Mutating an antibody Fv against an ArsR transcriptional regulator

The target, an ArsR transcriptional regulator from a mine drainage metagenome (possibly one domain of it): MEELADIIYATTMSEKKLEEYEEEIKKMIVPGEGVFLGDVTDKLKFSQTLLRGLIRRSSSLTIKGYKIDLVQES

The starting antibody Fv: VH: EVQLVQSGAEVKKPGESLKISCRGSGYTFTSHAIGWVRQMPGKGLEWMGIIIPRISETRYSPSFQGQVTISADKSINTAYLQWSSLKASDTAMYYCARLEVRGGRLKFSFAYWGQGTLVTVSS VL: DIQMTQSPSSLSASVGDRVTITCRASQSSEYGLNWYQQKPGKTPKLLIYAADKLQSGVPSRFSGSGSGTDFTLTISSLQPEDFATYYCQQLSSGSTFSFGQGTKVEIK

Predicted complex (target, then binder):
Amino acid sequence: MEELADIIYATTMSEKKLEEYEEEIKKMIVPGEGVFLGDVTDKLKFSQTLLRGLIRRSSSLTIKGYKIDLVQES
Amino acid sequence: EVQLVQSGAEVKKPGESLKISCRGSGYTFTSHAIGWVRQMPGKGLEWMGIIIPRISETRYSPSFQGQVTISADKSINTAYLQWSSLKASDTAMYYCARLEVRGGRLKFSFAYWGQGTLVTVSS
Amino acid sequence: DIQMTQSPSSLSASVGDRVTITCRASQSSEYGLNWYQQKPGKTPKLLIYAADKLQSGVPSRFSGSGSGTDFTLTISSLQPEDFATYYCQQLSSGSTFSFGQGTKVEIK
């Protein structure tokens, strides 16, 4: 982990930057399956801490087990 | 304009408690971390710790872990530094500073500083 | 923690001199190195961020360079208002911020 740097970056990035990352991750989601956290960290060069912190702020993405998927509309 | 305004100078005796403040204005308070920096008389700058207001997370320098408490109140855009029992060796200038991320994803600097709070602890 | 060692600890110079201050980190870091100026009785002021980028409002006579473990602050032509103490600083390994011990620039 990394750490304070990753926590700071995830928690202080602009809403616009967050949306940019959200769109990149959405392109990786396989319909009906989501996308593995590890595949996203490899693609974006993120740590797990950074990615989890980013998703925690997202209103459109969620983590279920080892995968990221779209938040289901109610 | 971005401003960090700190509480006024303090004169205290050993054993007393103290909480000093750093109020941020001119920006969205939860969009930046706030660090605290000590400068003992005639000495250099020492980072004490940082608060991340969005998630209420605090991290301390190993030298200050357990020695002070850093906190924030998001409703009034204010960060705090506090001691439960002051020592004479706590006599110093204390600065708060706003952390910036710019010049790269992992490039961190303190671009905005409070005016400092002088804390004097003497018998 | 990464230790930041500045050289020299103090120096004397005349107005107009080219001044060079170095900062050595005990380990390489990717988190950018910053330079701050502090005049007696005043708050620190950011001069250089990310090793070589000039903070807004800072005169162009200030420049930064370096990477890895060795970094330099240069003042191309020292002015009367530049007599101060200078600190380098960076985030060490993503967990702590470390300041150098400072370099005092005095009138010769």
């Amino acid at each position: 982990m990394e750490e304070l740097a990753d926590i700071i970056y995830a928690t202080t990035m602009s809403e616009k930057k967050l949306e940019e990352y959200e769109e990149e991750i959405k392109k990786m989601i396989v319909p009906g399956e989501g996308v593995f956290l590890g595949d996203v960290t490899d693609k974006l060069k993120f740590s797990q801490t950074l990615l989890r912190g980013l998703i925690r702020r997202s209103s459109s993405l969620t983590i279920k087990g080892y995968k990221i998927d779209l938040v289901q509309e109610s | 304009e971005v401003q960090l305004v700190q509480s006024g100078a303090e004169v205290k005796k050993p054993g007393e408690s103290l909480k000093i403040s750093c109020r941020g204005s001119g920006y969205t308070f939860t969009s930046h971390a706030i660090g605290w920096v000590r400068q003992m008389p005639g000495k250099g700058l020492e980072w004490m710790g940082i608060i991340i207001p969005r998630i209420s997370e605090t991290r301390y320098s190993p030298s200050f872990q357990g020695q002070v408490t850093i906190s924030a109140d998001k409703s009034i855009n204010t960060a705090y530094l506090q001691w439960s029992s002051l020592k004479a060796s706590d006599t110093a200038m204390y600065y708060c500073a706003r952390l910036e991320v710019r010049g790269g994803r992992l490039k961190f600097s303190f671009a905005y500083w409070g005016q400092g709070t002088l804390v004097t602890v003497s018998s | 923690d990464i230790q930041m060692t500045q050289s020299p600890s103090s120096l004397s110079a005349s107005v107009g001199d080219r001044v060079t201050i170095t900062c050595r980190a005990s380990q390489s870091s990717e988190y950018g190195l910053n330079w701050y100026q502090q005049k007696p009785g005043k708050t620190p002021k950011l001069l250089i961020y990310a090793a070589d980028k000039l903070q807004s409002g800072v005169p162009s006579r200030f420049s930064g360079s370096g990477s890895g473990t060795d970094f330099t602050l240069t003042i191309s032509s020292l002015q009367p208002e530049d007599f101060a103490t200078y600190y380098c600083q960076q985030l060490s390994s993503g967990s702590t911020f470390s300041f150098g011990q400072g370099t005092k620039v005095e009138i010769k």

The site was mostly helical, centred on target L4, A5, I7, I8, Y9, T11 and T12, with R57 and the loop residues K45 and F46 nearby. Heavy-chain CDR-H2 and CDR-H3 supplied most of the starting contacts, while the light chain met target L4 and A5. Residues are numbered sequentially along each chain, not by an antibody scheme.

All structures and binding changes here were computed, not observed. Each mutant was built from and compared with the template, the best design so far.

1. Heavy-chain A33P, R105S and F108Y raised predicted affinity, and this mutant became the template. P33 sat more closely against target T12. Y108 kept the phenylalanine's contacts with target A5 and I8, and its hydroxyl allowed a hydrogen bond to the A5 backbone. These gains perhaps outweighed losing the arginine's hold on target Y9, F46 and the K45 backbone.

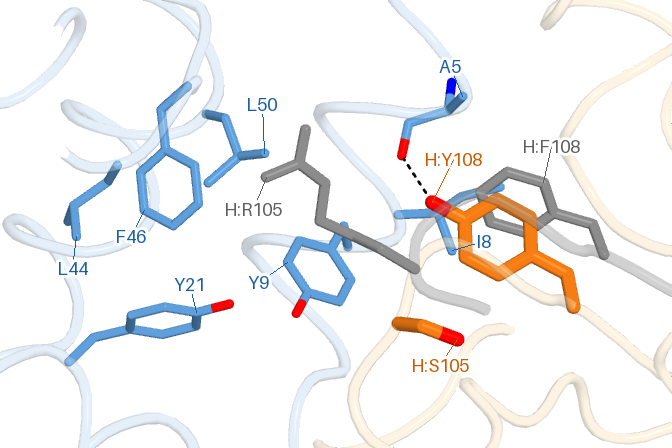
Heavy-chain R105S and F108Y near target A5, I8, Y9 and F46, with old side chains gray, new ones orange and target residues blue. The close-ups each come from a single predicted structure, whose polar contacts are dashed; the description keeps to bonds found in a majority of the models.

2. With heavy-chain Y108S and light-chain Y31L and L91Y, predicted affinity fell sharply, so the template stayed. The small S108 lost steady contact with the target, and L31 gave up a hydrogen bond to target E2. Y91 bonded to the target A5 backbone, but apparently could not make up for the missing aromatic contacts.

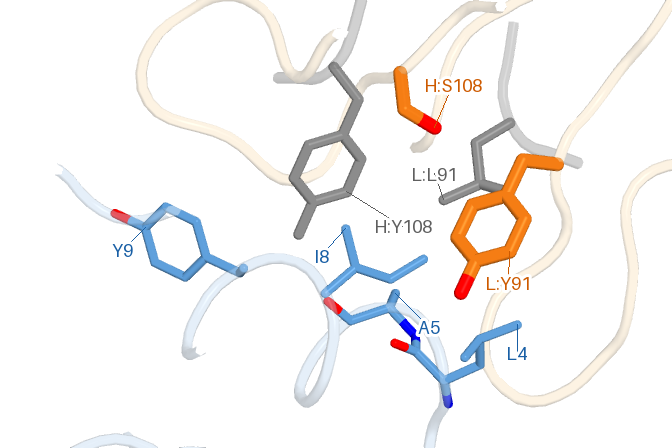
Light-chain L91Y and heavy-chain Y108S beside target L4, A5, I8 and Y9.

3. Heavy-chain S31I and G104R with light-chain G94P brought a large fall in predicted affinity and were dropped. I31 gained contact with target T12, but both glycines' backbone hydrogen bonds vanished: heavy-chain 104 to target Y9 and light-chain 94 to target A5. P94 bonded to the target L4 backbone instead. The loops may have needed glycine's conformational freedom.

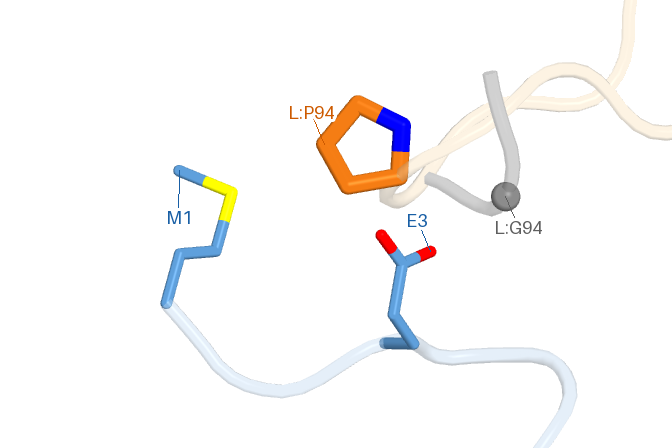
Light-chain G94P near target M1 and E3, with the old binder overlaid on the new pose.

4. Predicted affinity rose with heavy-chain S105M and light-chain Y31M and L91M, giving a new template. M105 lay against target Y9 and F46, a plausible fit for a flexible nonpolar chain beside aromatic rings. M91 reached target L4 as well as A5, while M31 kept A5 but lost the E2 bond. Heavy-chain Y108 now bonded to the target Y9 backbone, and heavy-chain G104 no longer did.

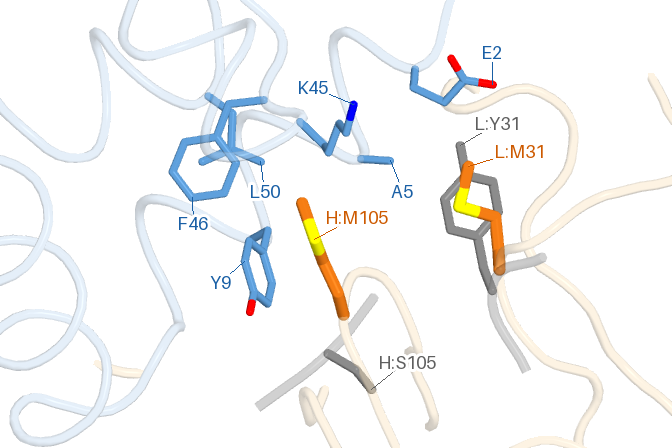
Heavy-chain S105M and light-chain Y31M near target E2, A5, Y9 and F46.

5. Heavy-chain M105S and L106R with light-chain G94S left predicted affinity about level, and the template was kept. R106 formed salt bridges with the acidic target residues E2 and D6 while still touching Y9. However, S105 lost target F46 and only grazed Y9, and S94 lost the backbone bonds to target L4 and A5. Gains and losses seemed to cancel.

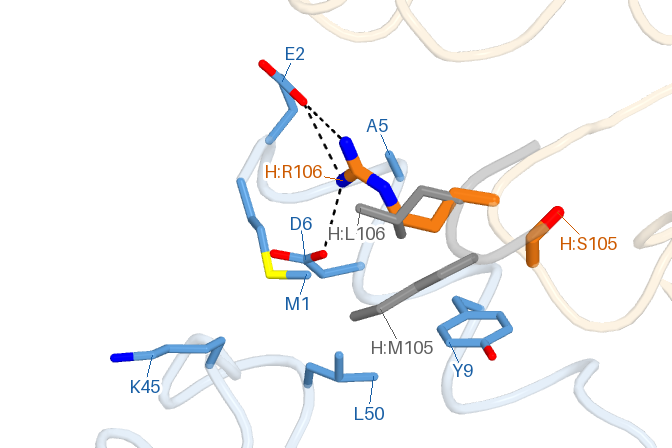
Heavy-chain L106R and M105S near target E2, D6 and Y9.

6. Heavy-chain M105S and light-chain G94S alone lowered predicted affinity and were not kept. The same nonpolar contacts and backbone bonds were lost. Because only heavy-chain L106R separated this mutant from the previous one, the arginine had helped in that background, probably through its salt bridges.

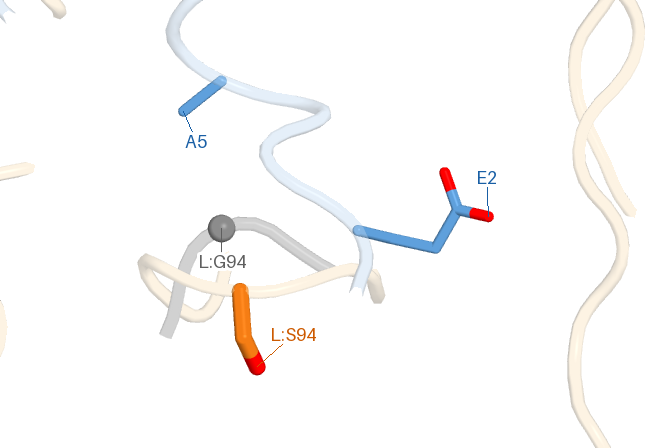
Light-chain G94S beside target E2 and A5.

7. Heavy-chain P53L and light-chain M31Y produced a rise in predicted affinity, and both entered the template. Heavy-chain 53 had no steady target contact with either residue, and the restored Y31 rested against target A5 as methionine had. The contacts did not explain the gain.

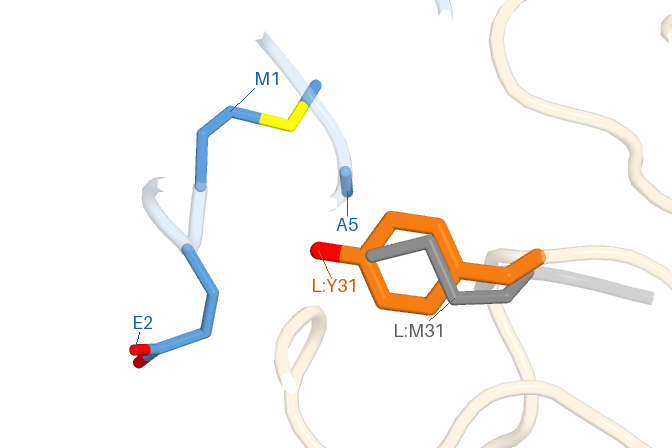
Light-chain M31Y near target M1, E2 and A5.

8. For heavy-chain R59D, G104H and Y108R, predicted affinity plunged, and the template stood. The mutant could not be placed reliably on the target, so its contacts were unknown. The original R59 had touched target L4, and Y108 had covered target A5, I8 and Y9, a largely nonpolar patch that may have suited a charged side chain poorly.

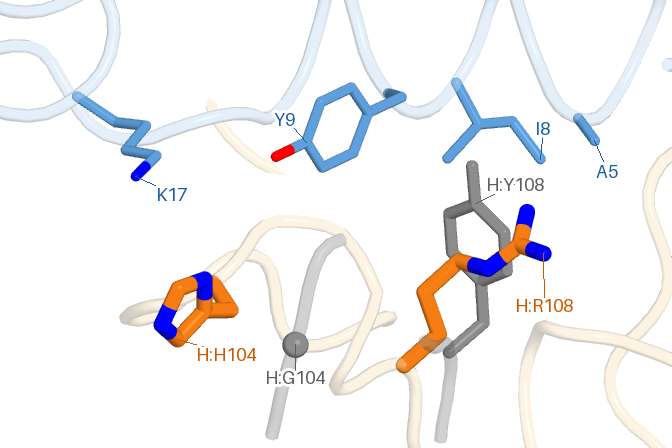
Heavy-chain Y108R and G104H, overlaid on the earlier pose, near target A5, I8 and Y9.

9. Heavy-chain R54K, M105R and Y108F cut predicted affinity steeply and were discarded. K54 kept the bond to the target T11 backbone but no longer lay against R57. R105 traded target F46 for L50, a salt bridge to D6 and a bond to the K45 backbone. F108, lacking a hydroxyl, lost the backbone bonds to target A5 and Y9, which may have cost more than the salt bridge returned.

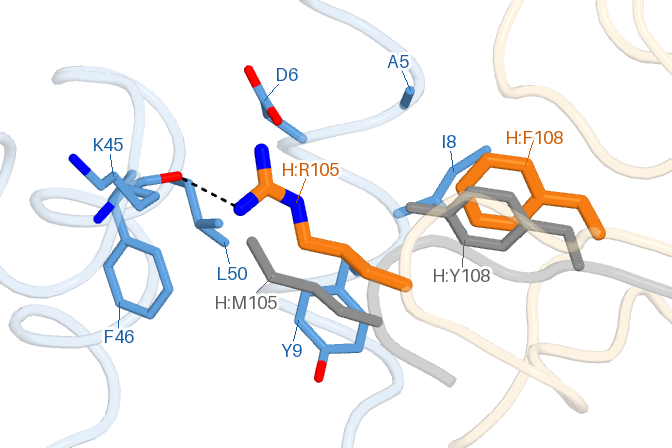
Heavy-chain M105R and Y108F among target A5, D6, Y9, K45 and F46.

10. After heavy-chain S31T, L99F and M105R, predicted affinity was far lower, leaving the template unchanged. T31 still only brushed target T11 and T12, and F99 still met target I8. R105 again paired with target D6 and lost F46. Heavy-chain L106 and Y108 also lost contacts, suggesting that the larger side chains had disturbed CDR-H3.

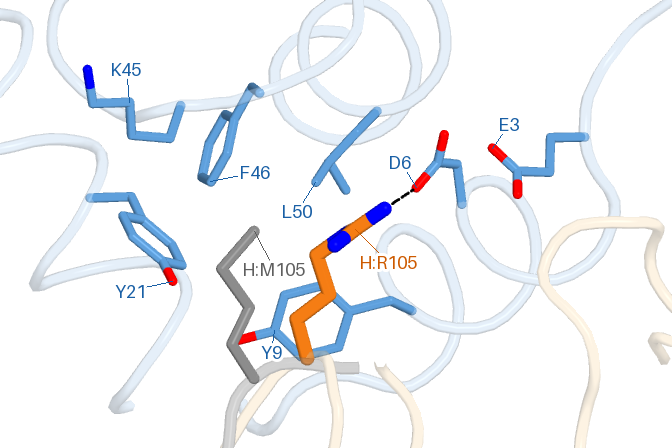
Heavy-chain M105R near target D6, Y9 and F46.

11. Light-chain S93G and F97R sent predicted affinity down sharply and were set aside. G93 made only faint contact with target M1 and L4. F97 had rested against target I8, whereas R97 found no steady partner, and the heavy chain lost contacts with target L4, Y9 and F46. Placing a charge beside an isoleucine was the likelier problem.

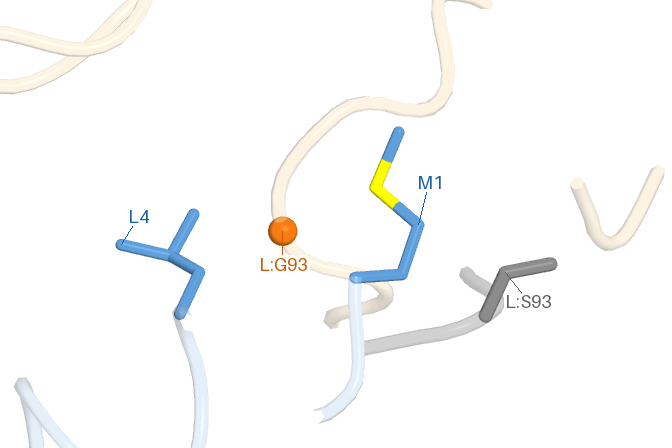
Light-chain S93G near target M1 and L4, with the old binder overlaid on the new pose.

12. Predicted affinity fell with light-chain G94A and S95D, so neither was carried forward. D95 gained contact with target L4 and a bond to its backbone, but A94 lost the backbone bond to target A5, and heavy-chain I50 lost L4. Even a methyl group may have been too much at light-chain 94.

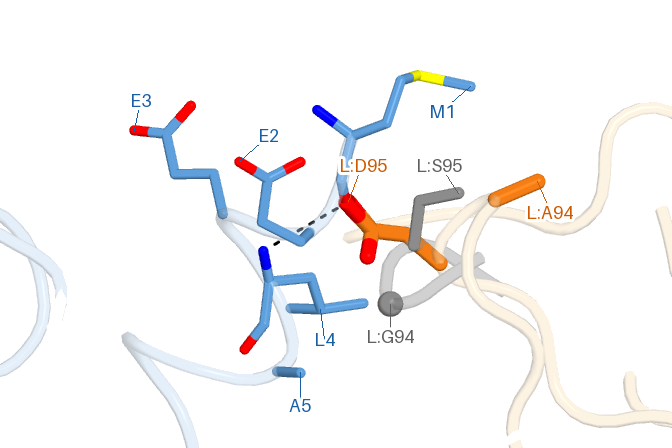
Light-chain S95D and G94A beside target E3, L4 and A5.

13. Heavy-chain I52W, R54N and L99F caused a large drop in predicted affinity and were not adopted. The antibody sat in a different pose. W52 met target Y9, T12 and M13 instead of L4, I7, I8 and T11, while N54 moved from target T11 and R57 to A5 and D6. F99 touched target I8 and T12. The bulkier rings probably did not fit the original arrangement.

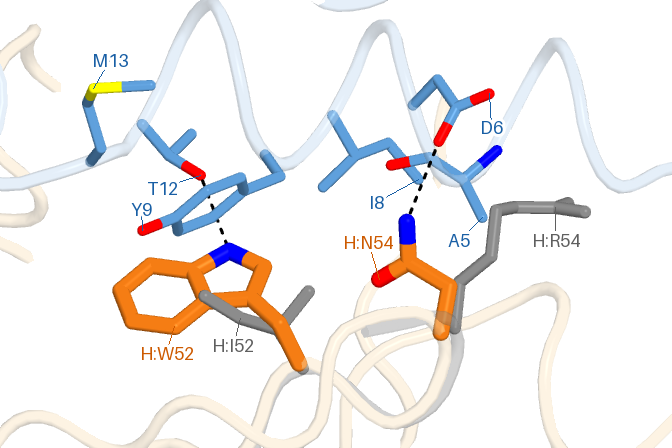
Heavy-chain I52W and R54N near target A5, D6, Y9 and T12, with the old binder overlaid on the new pose.

14. With heavy-chain R59Q and V101W, predicted affinity again fell a long way, and the template remained. No dependable pose emerged. The compact V101 had fitted against target Y9 and T12, where tryptophan may have lacked room, though the loss of R59 beside target L4 could also have contributed.

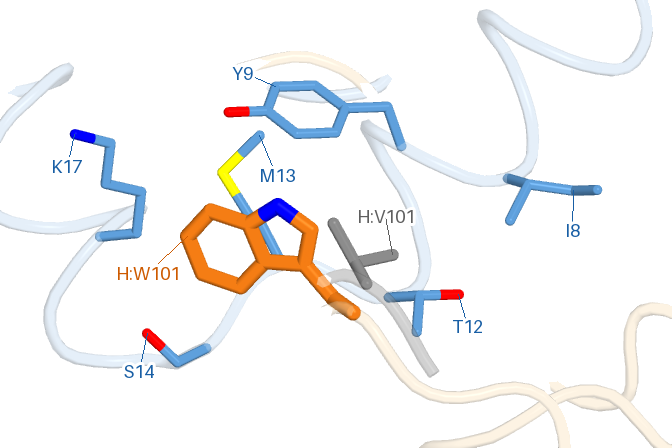
Heavy-chain V101W, overlaid on the earlier pose, near target Y9, T12 and M13.

15. Heavy-chain H32S and L106A with light-chain G94N reduced predicted affinity and were dropped. The shorter S32 hardly reached target T12, A106 lost target Y9, and N94 lost the bond to the target A5 backbone. All of these loosened the interface, so the cause could not be singled out.

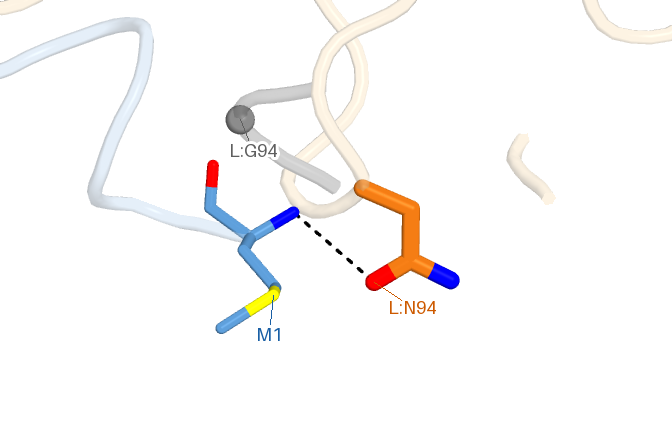
Light-chain G94N near target M1, with the old binder overlaid on the new pose.

16. Heavy-chain R59S and light-chain S93G gave a fall in predicted affinity, and the template was retained. S59 still touched target L4, and light-chain 93 had no steady contact before or after. Any effect seemed indirect: heavy-chain I50 lost target L4, and heavy-chain H32 lost target T12.

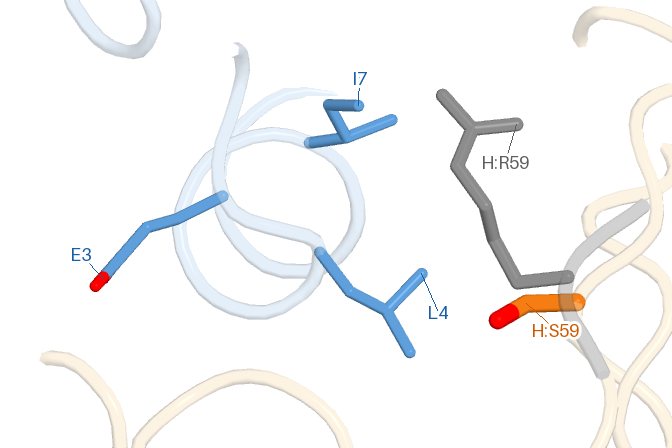
Heavy-chain R59S beside target E3, L4 and I7.

17. Predicted affinity declined with heavy-chain R54G and light-chain M91L and S95D, which were not kept. G54 lost target R57 and T11, including the T11 backbone bond. L91 kept target A5 but lost L4, and D95 only skimmed target E3 and L4. Relieving the like-charge pairing of heavy-chain R54 with target R57 apparently did not offset these losses.

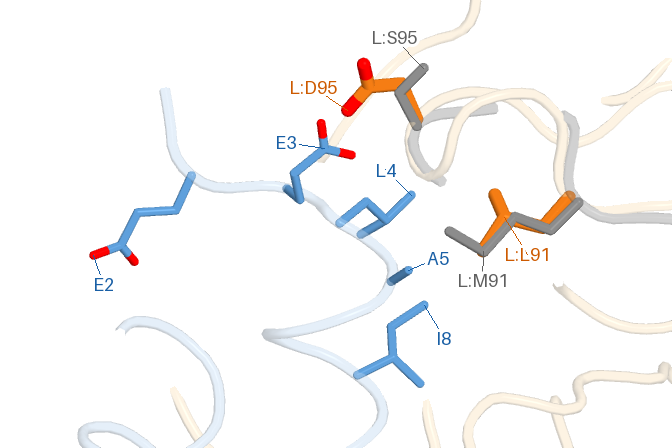
Light-chain M91L and S95D near target E3, L4 and A5.

Mutant 7 was the best overall, with a confidently modelled interface and far higher predicted affinity than the start. It carried heavy-chain A33P, P53L, R105M and F108Y and light-chain L91M.

Its sequence: VH: EVQLVQSGAEVKKPGESLKISCRGSGYTFTSHPIGWVRQMPGKGLEWMGIIILRISETRYSPSFQGQVTISADKSINTAYLQWSSLKASDTAMYYCARLEVRGGMLKYSFAYWGQGTLVTVSS VL: DIQMTQSPSSLSASVGDRVTITCRASQSSEYGLNWYQQKPGKTPKLLIYAADKLQSGVPSRFSGSGSGTDFTLTISSLQPEDFATYYCQQMSSGSTFSFGQGTKVEIK

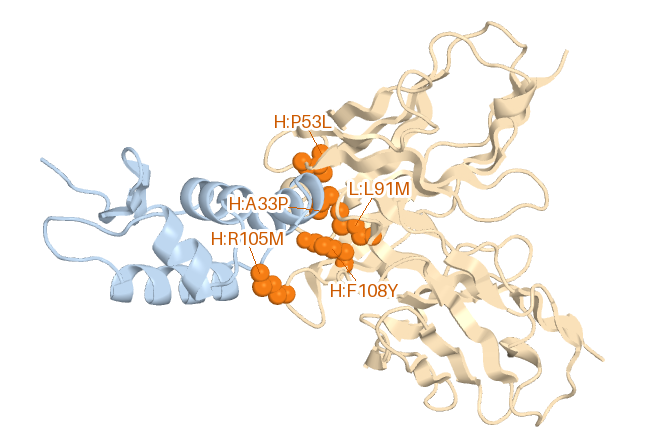
The final complex, with the target pale blue, the binder pale orange and side chains that differ from the start as orange spheres.

Most mutations came in groups, so preferences at single positions remain inferences. The predictions favored nonpolar cover over target L4, A5, I8, Y9 and T12: aliphatic residues at heavy-chain 50, 52, 99 and 101, proline at heavy-chain 33, methionine at light-chain 91 and phenylalanine at light-chain 97. Heavy-chain 105 did best as methionine, against target Y9 and F46.

They also favored hydrogen bonds to the target backbone, from tyrosine at heavy-chain 108, arginine at heavy-chain 54 and glycine at light-chain 94. Heavy-chain 106 offered a choice between leucine against target Y9 and arginine reaching E2 and D6, although arginine was never tested alone on the template.

The predictions argued against large rings at heavy-chain 52, 99 and 101, charges beside target I8, and replacing heavy-chain R59, heavy-chain Y108 or light-chain G94. New salt bridges or hydrogen bonds did not improve predicted affinity when they came at the expense of the template's central contacts.